# Shaping a minibinder against a DUF488 protein

The target was a DUF488 domain-containing protein from Agathobacter rectalis, or possibly one domain of it.

Target sequence: MALKEIKTGYFAKTKVYSDNGYRPYSISRITPKGCKCGEIKDLAPSWELLKGYKNGMITSGDYTSKYWQMLSSKDVEILLKEKLITLTPEEKGIVLLCYEKNPEDCHRSILASYCNQKFNMKIEEYDLQKDKNINKDEDKDEYEQIELDL

The starting design was a 93-residue minibinder: QLFRFTKERLKRESRAATLASPALSREANELMEKYGDEPEDVTVAIFAEIASRLPKERGRSLLVLAASSYEAAGGSRRALRRFRDAINRVLRQ

Backbone model:
């Protein structure tokens, strides 16, 4: 039995992850409608934190600091391990999802750093470039890039 | 007049509402933490009901603040349209 892995990724590639043996879990406040994934909402930033950051009312440094504080107040290791123990023998691990394509633009990279530092985990972004024929036409399916004009 | 949503207008109006009433912004945040994780139709309905019991401008501001939070979290176009409709309903009172 190989140890189960934890990766980070983004919603537009959910099918890629699941087809490759990684059970997808949203760590965003809102999961896209129709996304075939679970949710770990305790790992999502609070509504206040998201509004402050995306509206430009706090800096990225403040966001990182506040999200880190939120994580330190929770049983993050237990939250993740509870999902790992539910995996089938065929599954390789879980993948933690949010909207942004670039992990540095999203809280998933902060979560990975936190877990790697605090729990000596090996969480890293899913390497899409090593999968054959995976991205030929999928970059057009961006959940976050919807222009709002209502 | 119909309220038209763009990301820029929603962000601008949310900032203005926050600066005009930090207390209302705090209340809006508390309500989002309490009700924001419900199904989208339920969340919008709750905010619309609360806004209907407030003075017109305060109800409008609450809905703007809630819509801004919902947009920031990745809320659907459908949910945001429902917030817009609720705002327009308040403005017609």
């Amino acid at each position: 039995m190989a140890l189960k892995e934890i990766k980070t990724g983004y919603f537009a590639k959910t099918k890629v992850y699941s087809d490759n043996g990684y059970r997808p879990y949203s760590i965003s406040r809102i999961t896209p409608k129709g996304c075939k994934c679970g949710e770990i909402k305790d790992l999502a930033p609070s509504w206040e934190l998201l509004k402050g950051y995306k509206n430009g009312m706090i800096t990225s440094g403040d966001y990182t600091s506040k999200y880190w504080q939120m994580l330190s107040s929770k049983d993050v290791e237990i939250l993740l391990k509870e999902k790992l123990i539910t995996l089938t023998p065929e599954e390789k691990g879980i993948v933690l999802l949010c909207y942004e394509k670039n992990p540095e633009d999203c809280h998933r990279s902060i979560l990975a750093s936190y877990c790697n530092q605090k729990f000596n985990m090996k969480i890293e972004e899913y390497d899409l470039q090593k999968d054959k024929n995976i991205n030929k036409d999928e970059d057009k399916d961006e959940y976050e890039q919807i222009e709002l004009d209502l | 007049q119909l309220f038209r949503f763009t990301k820029e207008r929603l962000k601008r109006e949310s900032r203005a509402a926050t600066l005009a009433s930090p207390a209302l912004s705090r209340e809006a945040n508390e309500l989002m933490e309490k009700y924001g994780d419900e199904p989208e139709d339920v969340t919008v309905a709750i905010f619309a009901e609360i806004a209907s019991r407030l003075p017109k401008e305060r109800g409008r501001s609450l809905l703007v603040l809630a819509a801004s939070s919902y947009e920031a979290a990745g809320g659907s176009r459908r949910a945001l349209r429902r917030f817009r409709d609720a705002i327009n309903r308040v403005l017609r009172q």

The site centred on a helical stretch of the target bearing W47, E48, L50, K51, K54 and N55. Around it lay the target's K41, loop residues including R29, I30 and M57, and the tail ending at L150.

All structures and outcomes here came from computer predictions, not laboratory measurements. Each candidate was made from the current lead, the best design so far, and compared with it.

## 1. F5Y and N29L

With F5Y and N29L, the binder was predicted to bind much more weakly. N29, in helix 2, had rested against target E48 and hydrogen-bonded to target K51, while loop residue F5 had no steady partner. No reliable pose emerged. Leucine's side chain cannot hydrogen-bond, a plausible cause, though neither change was tested alone.

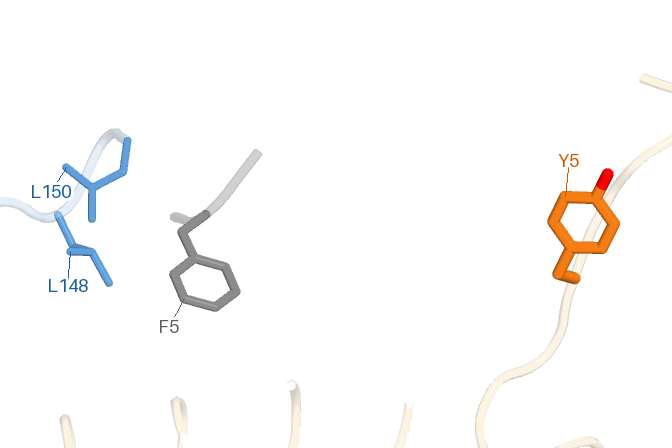
F5Y near target L148 and L150, with the old side chain gray, the new one orange and target residues blue. In every panel, a dashed line is a polar contact in that particular model; only those that persist from model to model count as bonds in the text.

## 2. F3I and E33G

F3I with E33G brought a large predicted loss and no dependable pose. Loop residue F3 had only grazed target L150, but E33, in helix 2, had hydrogen-bonded to the target backbone at W47 and E48. Glycine removed that carboxylate and may also have loosened the helix.

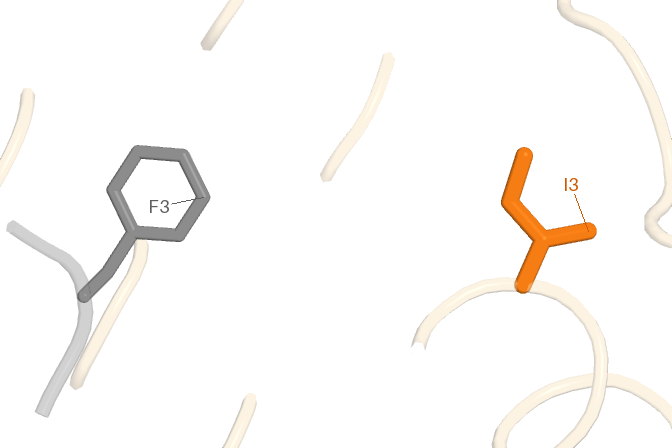
F3I, with no target residue close enough to draw.

## 3. N29H and G75V

N29H and G75V were predicted to destabilize the complex greatly, leaving the binder's placement uncertain. Histidine may have fitted poorly where N29 met target K51. Alternatively, valine may have strained the loop where G75 had brushed target I30.

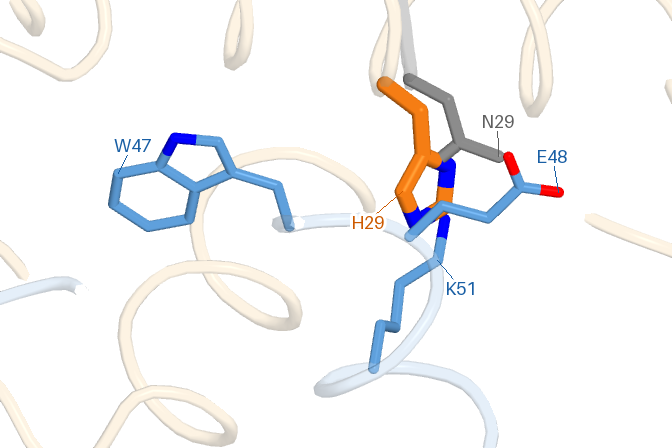
N29H beside target W47, E48 and K51.

## 4. A72K and R78E

The candidate carrying A72K and R78E was predicted to bind far more weakly, with no clear pose. R78, in helix 5, had sat near target K33, so reversing its charge could have eased repulsion. But A72, in helix 4, had nestled against target L50 and K54, where lysine perhaps brought too much bulk and positive charge.

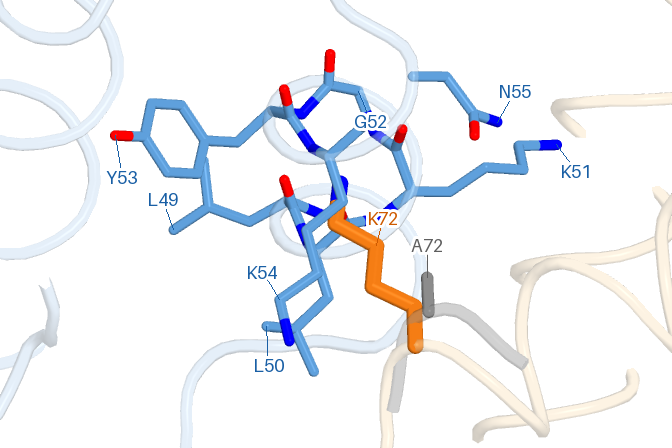
A72K beside target residues L49 through N55.

## 5. D37E and A72Q

D37E with A72Q gave a large predicted loss, and the binder could not be placed reliably. Loop residue D37 had formed salt bridges with target R29 and K41 and a hydrogen bond with target W47. Glutamate kept the charge, but its length may have upset that geometry, while glutamine may have crowded target L50 and K54.

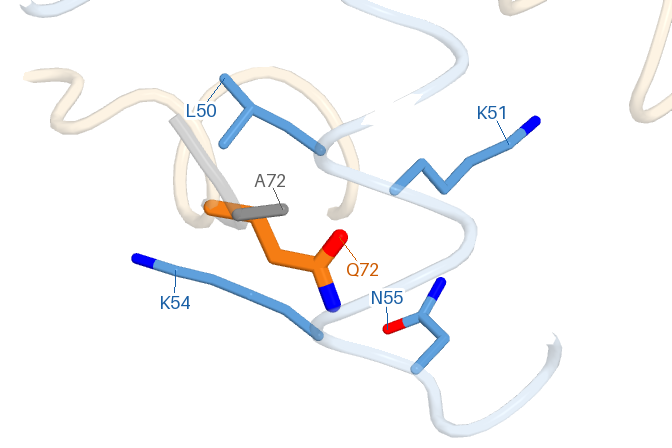
A72Q beside target L50, K51, K54 and N55.

## 6. Y70W and E71Y

With Y70W and E71Y, both in helix 4, the binder was predicted to bind more tightly. W70 kept tyrosine's contacts with target I30 and W47, offering them a broader ring. E71 had only skimmed target L148, whereas Y71 lay against it and made a backbone hydrogen bond to target Q145.

Elsewhere, binder S68 gained contact with target K51 and binder R77 with target I146, while binder E40 lost its salt bridge to target K33. Better burial of nonpolar surface may explain the gain. Both changes were carried forward.

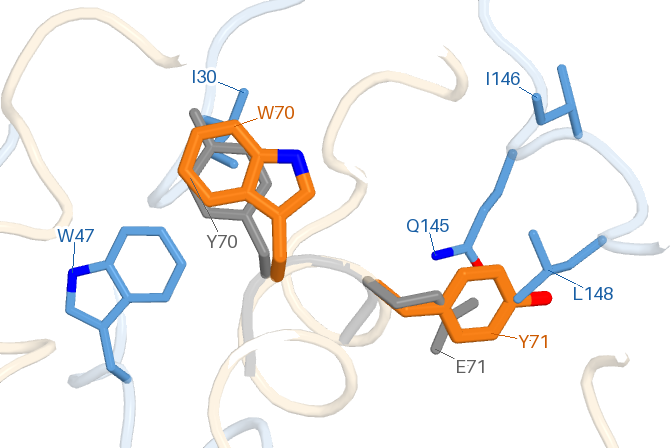
Y70W and E71Y with target I30, W47, Q145, I146 and L148.

## 7. K7L and N29E

K7L and N29E produced a large predicted loss and no trustworthy pose. In the current lead, K7 in helix 1 formed a salt bridge with target E147, which leucine could not replace. Glutamate at binder position 29 could have attracted target K51, but its longer reach may have placed the charge badly beside target E48.

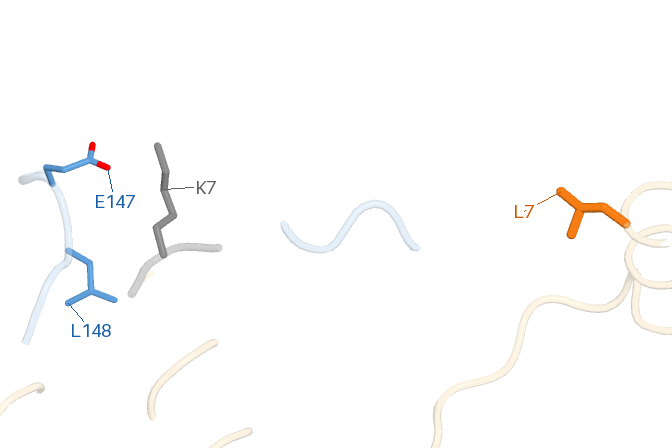
K7L beside target E147 and L148.

## 8. A73Y and R77N

A73Y with R77N was predicted to destabilize the complex severely, and the pose was unresolved. A73, in helix 4, had been tucked against target R29, I30 and W47, probably with little room for a ring. In helix 5, asparagine shortened a side chain that had reached target I146, L150 and the backbone of E147.

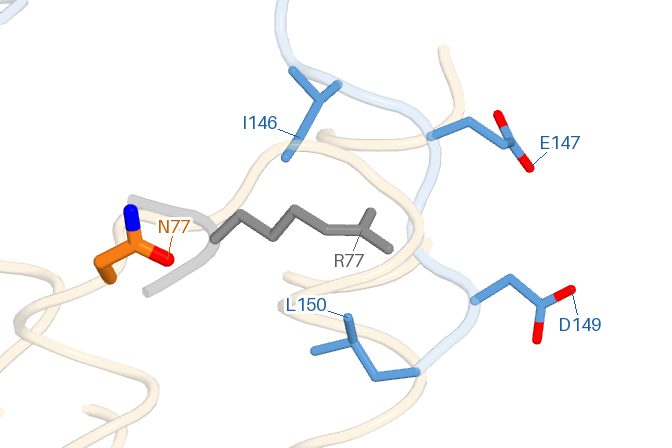
R77N near target I146, E147, D149 and L150.

## 9. S25I and A72I

The changes S25I and A72I led to a large predicted loss, with no convincing pose. S25, in helix 2, had made only glancing contact with target K51. Isoleucine, like lysine and glutamine before it, enlarged binder position 72, suggesting that space against target L50 and K54 was limited whatever the chemistry.

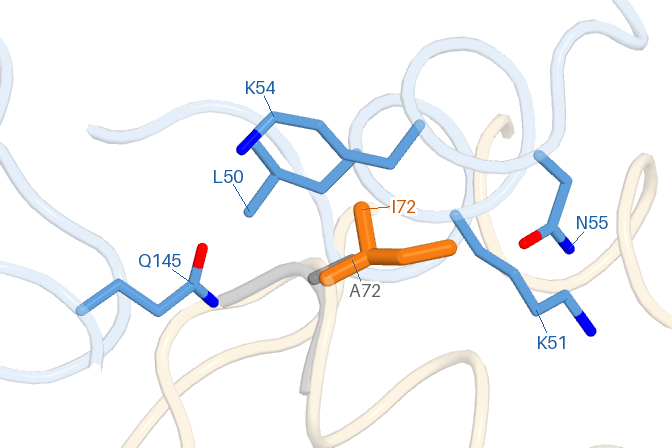
A72I with target L50, K51, K54, N55 and Q145.

## 10. F3L and R4E

With F3L and R4E in its opening loop, the binder was predicted to bind much more weakly and found no reliable placement. F3 had scarcely reached target L150, but R4 had formed a salt bridge with target D149. Turning that attraction into repulsion may have contributed.

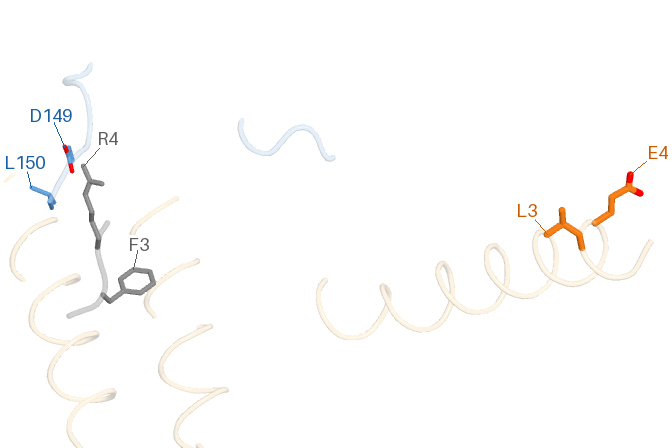
F3L and R4E near target D149 and L150.

## 11. Y71H and R77E

Y71H and R77E were predicted to destabilize the complex greatly. Both positions had engaged the target's tail, Y71 at Q145 and L148, and R77 at I146, E147 and L150. The binder now adopted a different pose, with H71 against target K4 and E77 against target P89. A smaller ring and a negative charge may have suited the acidic tail poorly in combination.

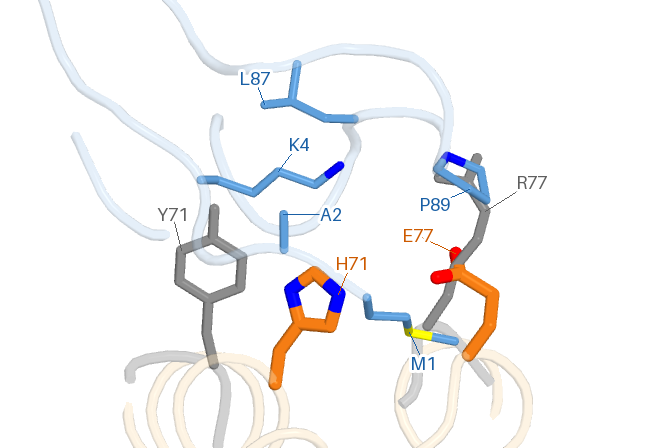
Y71H and R77E near target K4 and P89, with the old binder laid onto the new pose.

## 12. E33K and L80A

A large predicted loss followed E33K and L80A, with no settled pose. Lysine could not accept the hydrogen bonds that E33 had made with the target backbone at W47 and E48, a shortcoming shared with glycine. Alanine also trimmed the helix 5 side chain that had leaned on target L148.

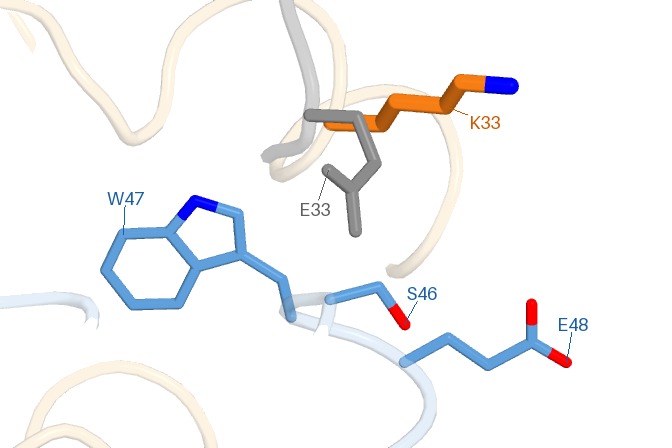
E33K beside target S46, W47 and E48.

## 13. S69A and A73G

The candidate with S69A and A73G, both in helix 4, was predicted to bind more weakly. A69 still touched target K51. G73 made a backbone hydrogen bond with target I30 but gave up alanine's fit against target R29, I30 and W47.

Binder S25 gained a hydrogen bond to target K51, while binder E33 and S68 lost theirs to target E48 and N55, respectively. The missing methyl group may have helped seat the helix.

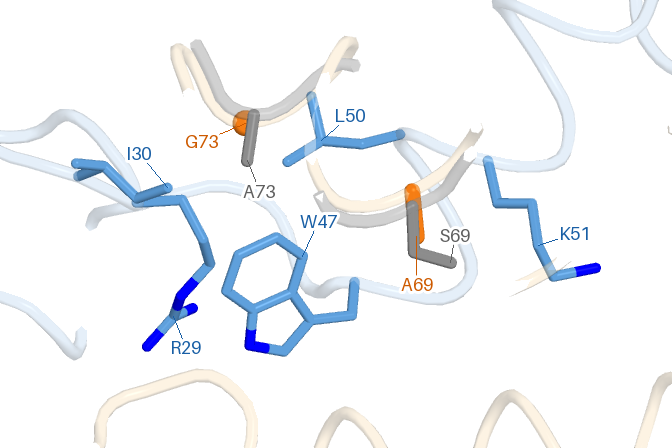
S69A and A73G with target R29, I30, W47, L50 and K51.

## 14. Y71F and A73G

Pairing Y71F with A73G gave a large predicted loss and no dependable pose. Glycine again removed the methyl facing target R29, I30 and W47, and phenylalanine dropped the hydroxyl from the ring beside target L148. The contacts did not explain why this pairing fared so much worse.

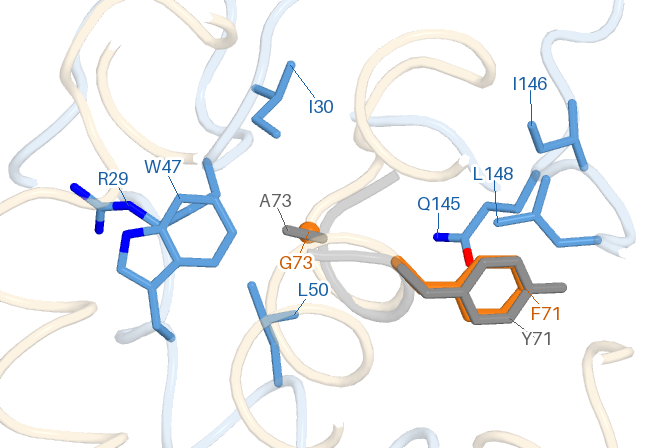
Y71F and A73G with target residues including I30, W47, Q145 and L148.

## 15. L19R and N29D

L19R and N29D were predicted to stabilize the complex. In helix 1, L19 had touched target M57, whereas R19 had no steady partner. D29 turned asparagine's hydrogen bond with target K51 into a salt bridge, despite the like charge of target E48 nearby. Binder S25 also gained a hydrogen bond to that lysine, and binder E40 regained its bridge to target K33.

Unlike glutamate, aspartate added charge while keeping asparagine's length, which may explain the gain, though it was not tested alone. This candidate became the current lead.

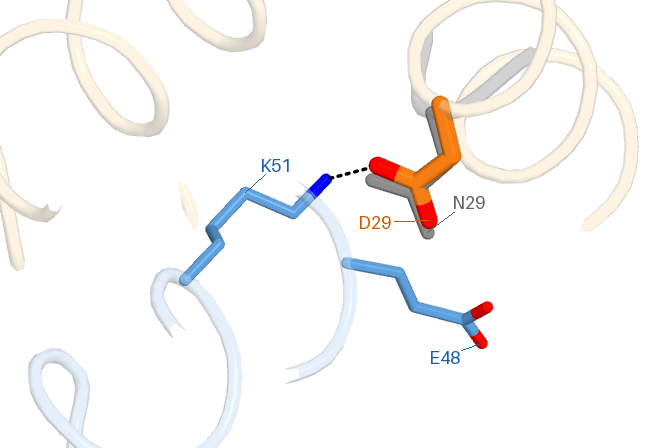
N29D beside target E48 and K51.

## 16. S68L and R77D

S68L with R77D yielded a predicted gain. In helix 4, L68 traded serine's hydrogen bond to target N55 for contact across target K51, K54 and N55, where the lysines' hydrocarbon stems plausibly suited leucine. R77 had lain against target I146 and L150, whereas D77 only brushed target L148 and L150.

Binder K11 and Y71 gained contact with target K54. Binder R4, K7 and E40 lost bonds to target D149, L148 and K33, respectively. A closer fit on the target's helix may have outweighed the looser hold on its tail. Both changes were kept.

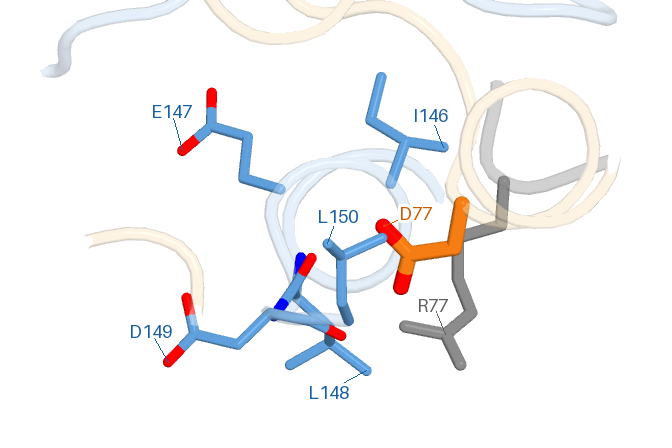
R77D near target residues I146 through L150.

## What the predictions favored

The best design overall was candidate 16, carrying L19R, N29D, S68L, Y70W, E71Y and R77D. It was predicted to bind far more tightly than the start, with a confidently modelled interface.

Final sequence: QLFRFTKERLKRESRAATRASPALSREADELMEKYGDEPEDVTVAIFAEIASRLPKERGRSLLVLAALSWYAAGGSDRALRRFRDAINRVLRQ

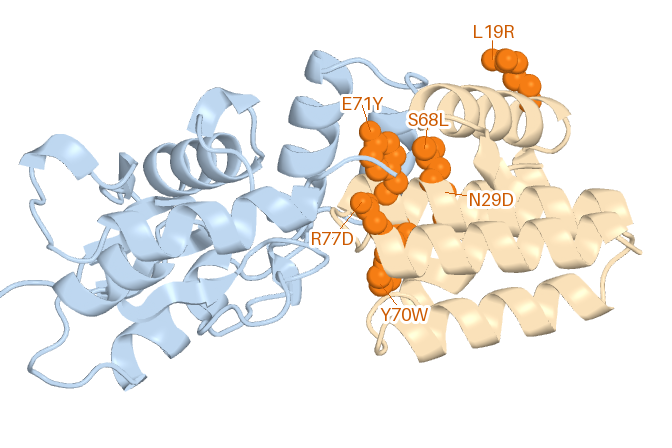
The final complex, with the target pale blue, the binder pale orange and side chains that differ from the start as orange spheres.

Because changes came in pairs, each preference remained an inference. The predictions favored large side chains beside small ones on binder helix 4. W70 covered target I30 and W47, L68 lay along target K51, K54 and N55, and Y71 met target K54, while A72 and A73 filled the close spaces.

Around that core, they favored well-placed acids: D29 for target K51, E33 for the backbone of target W47, and D37 for target R29 and K41. Contacts with the target's tail appeared dispensable in the final design.

The predictions argued against enlarging binder A72, enlarging or shrinking A73, removing the carboxylate of E33, or using the longer glutamate at binder positions 29 and 37.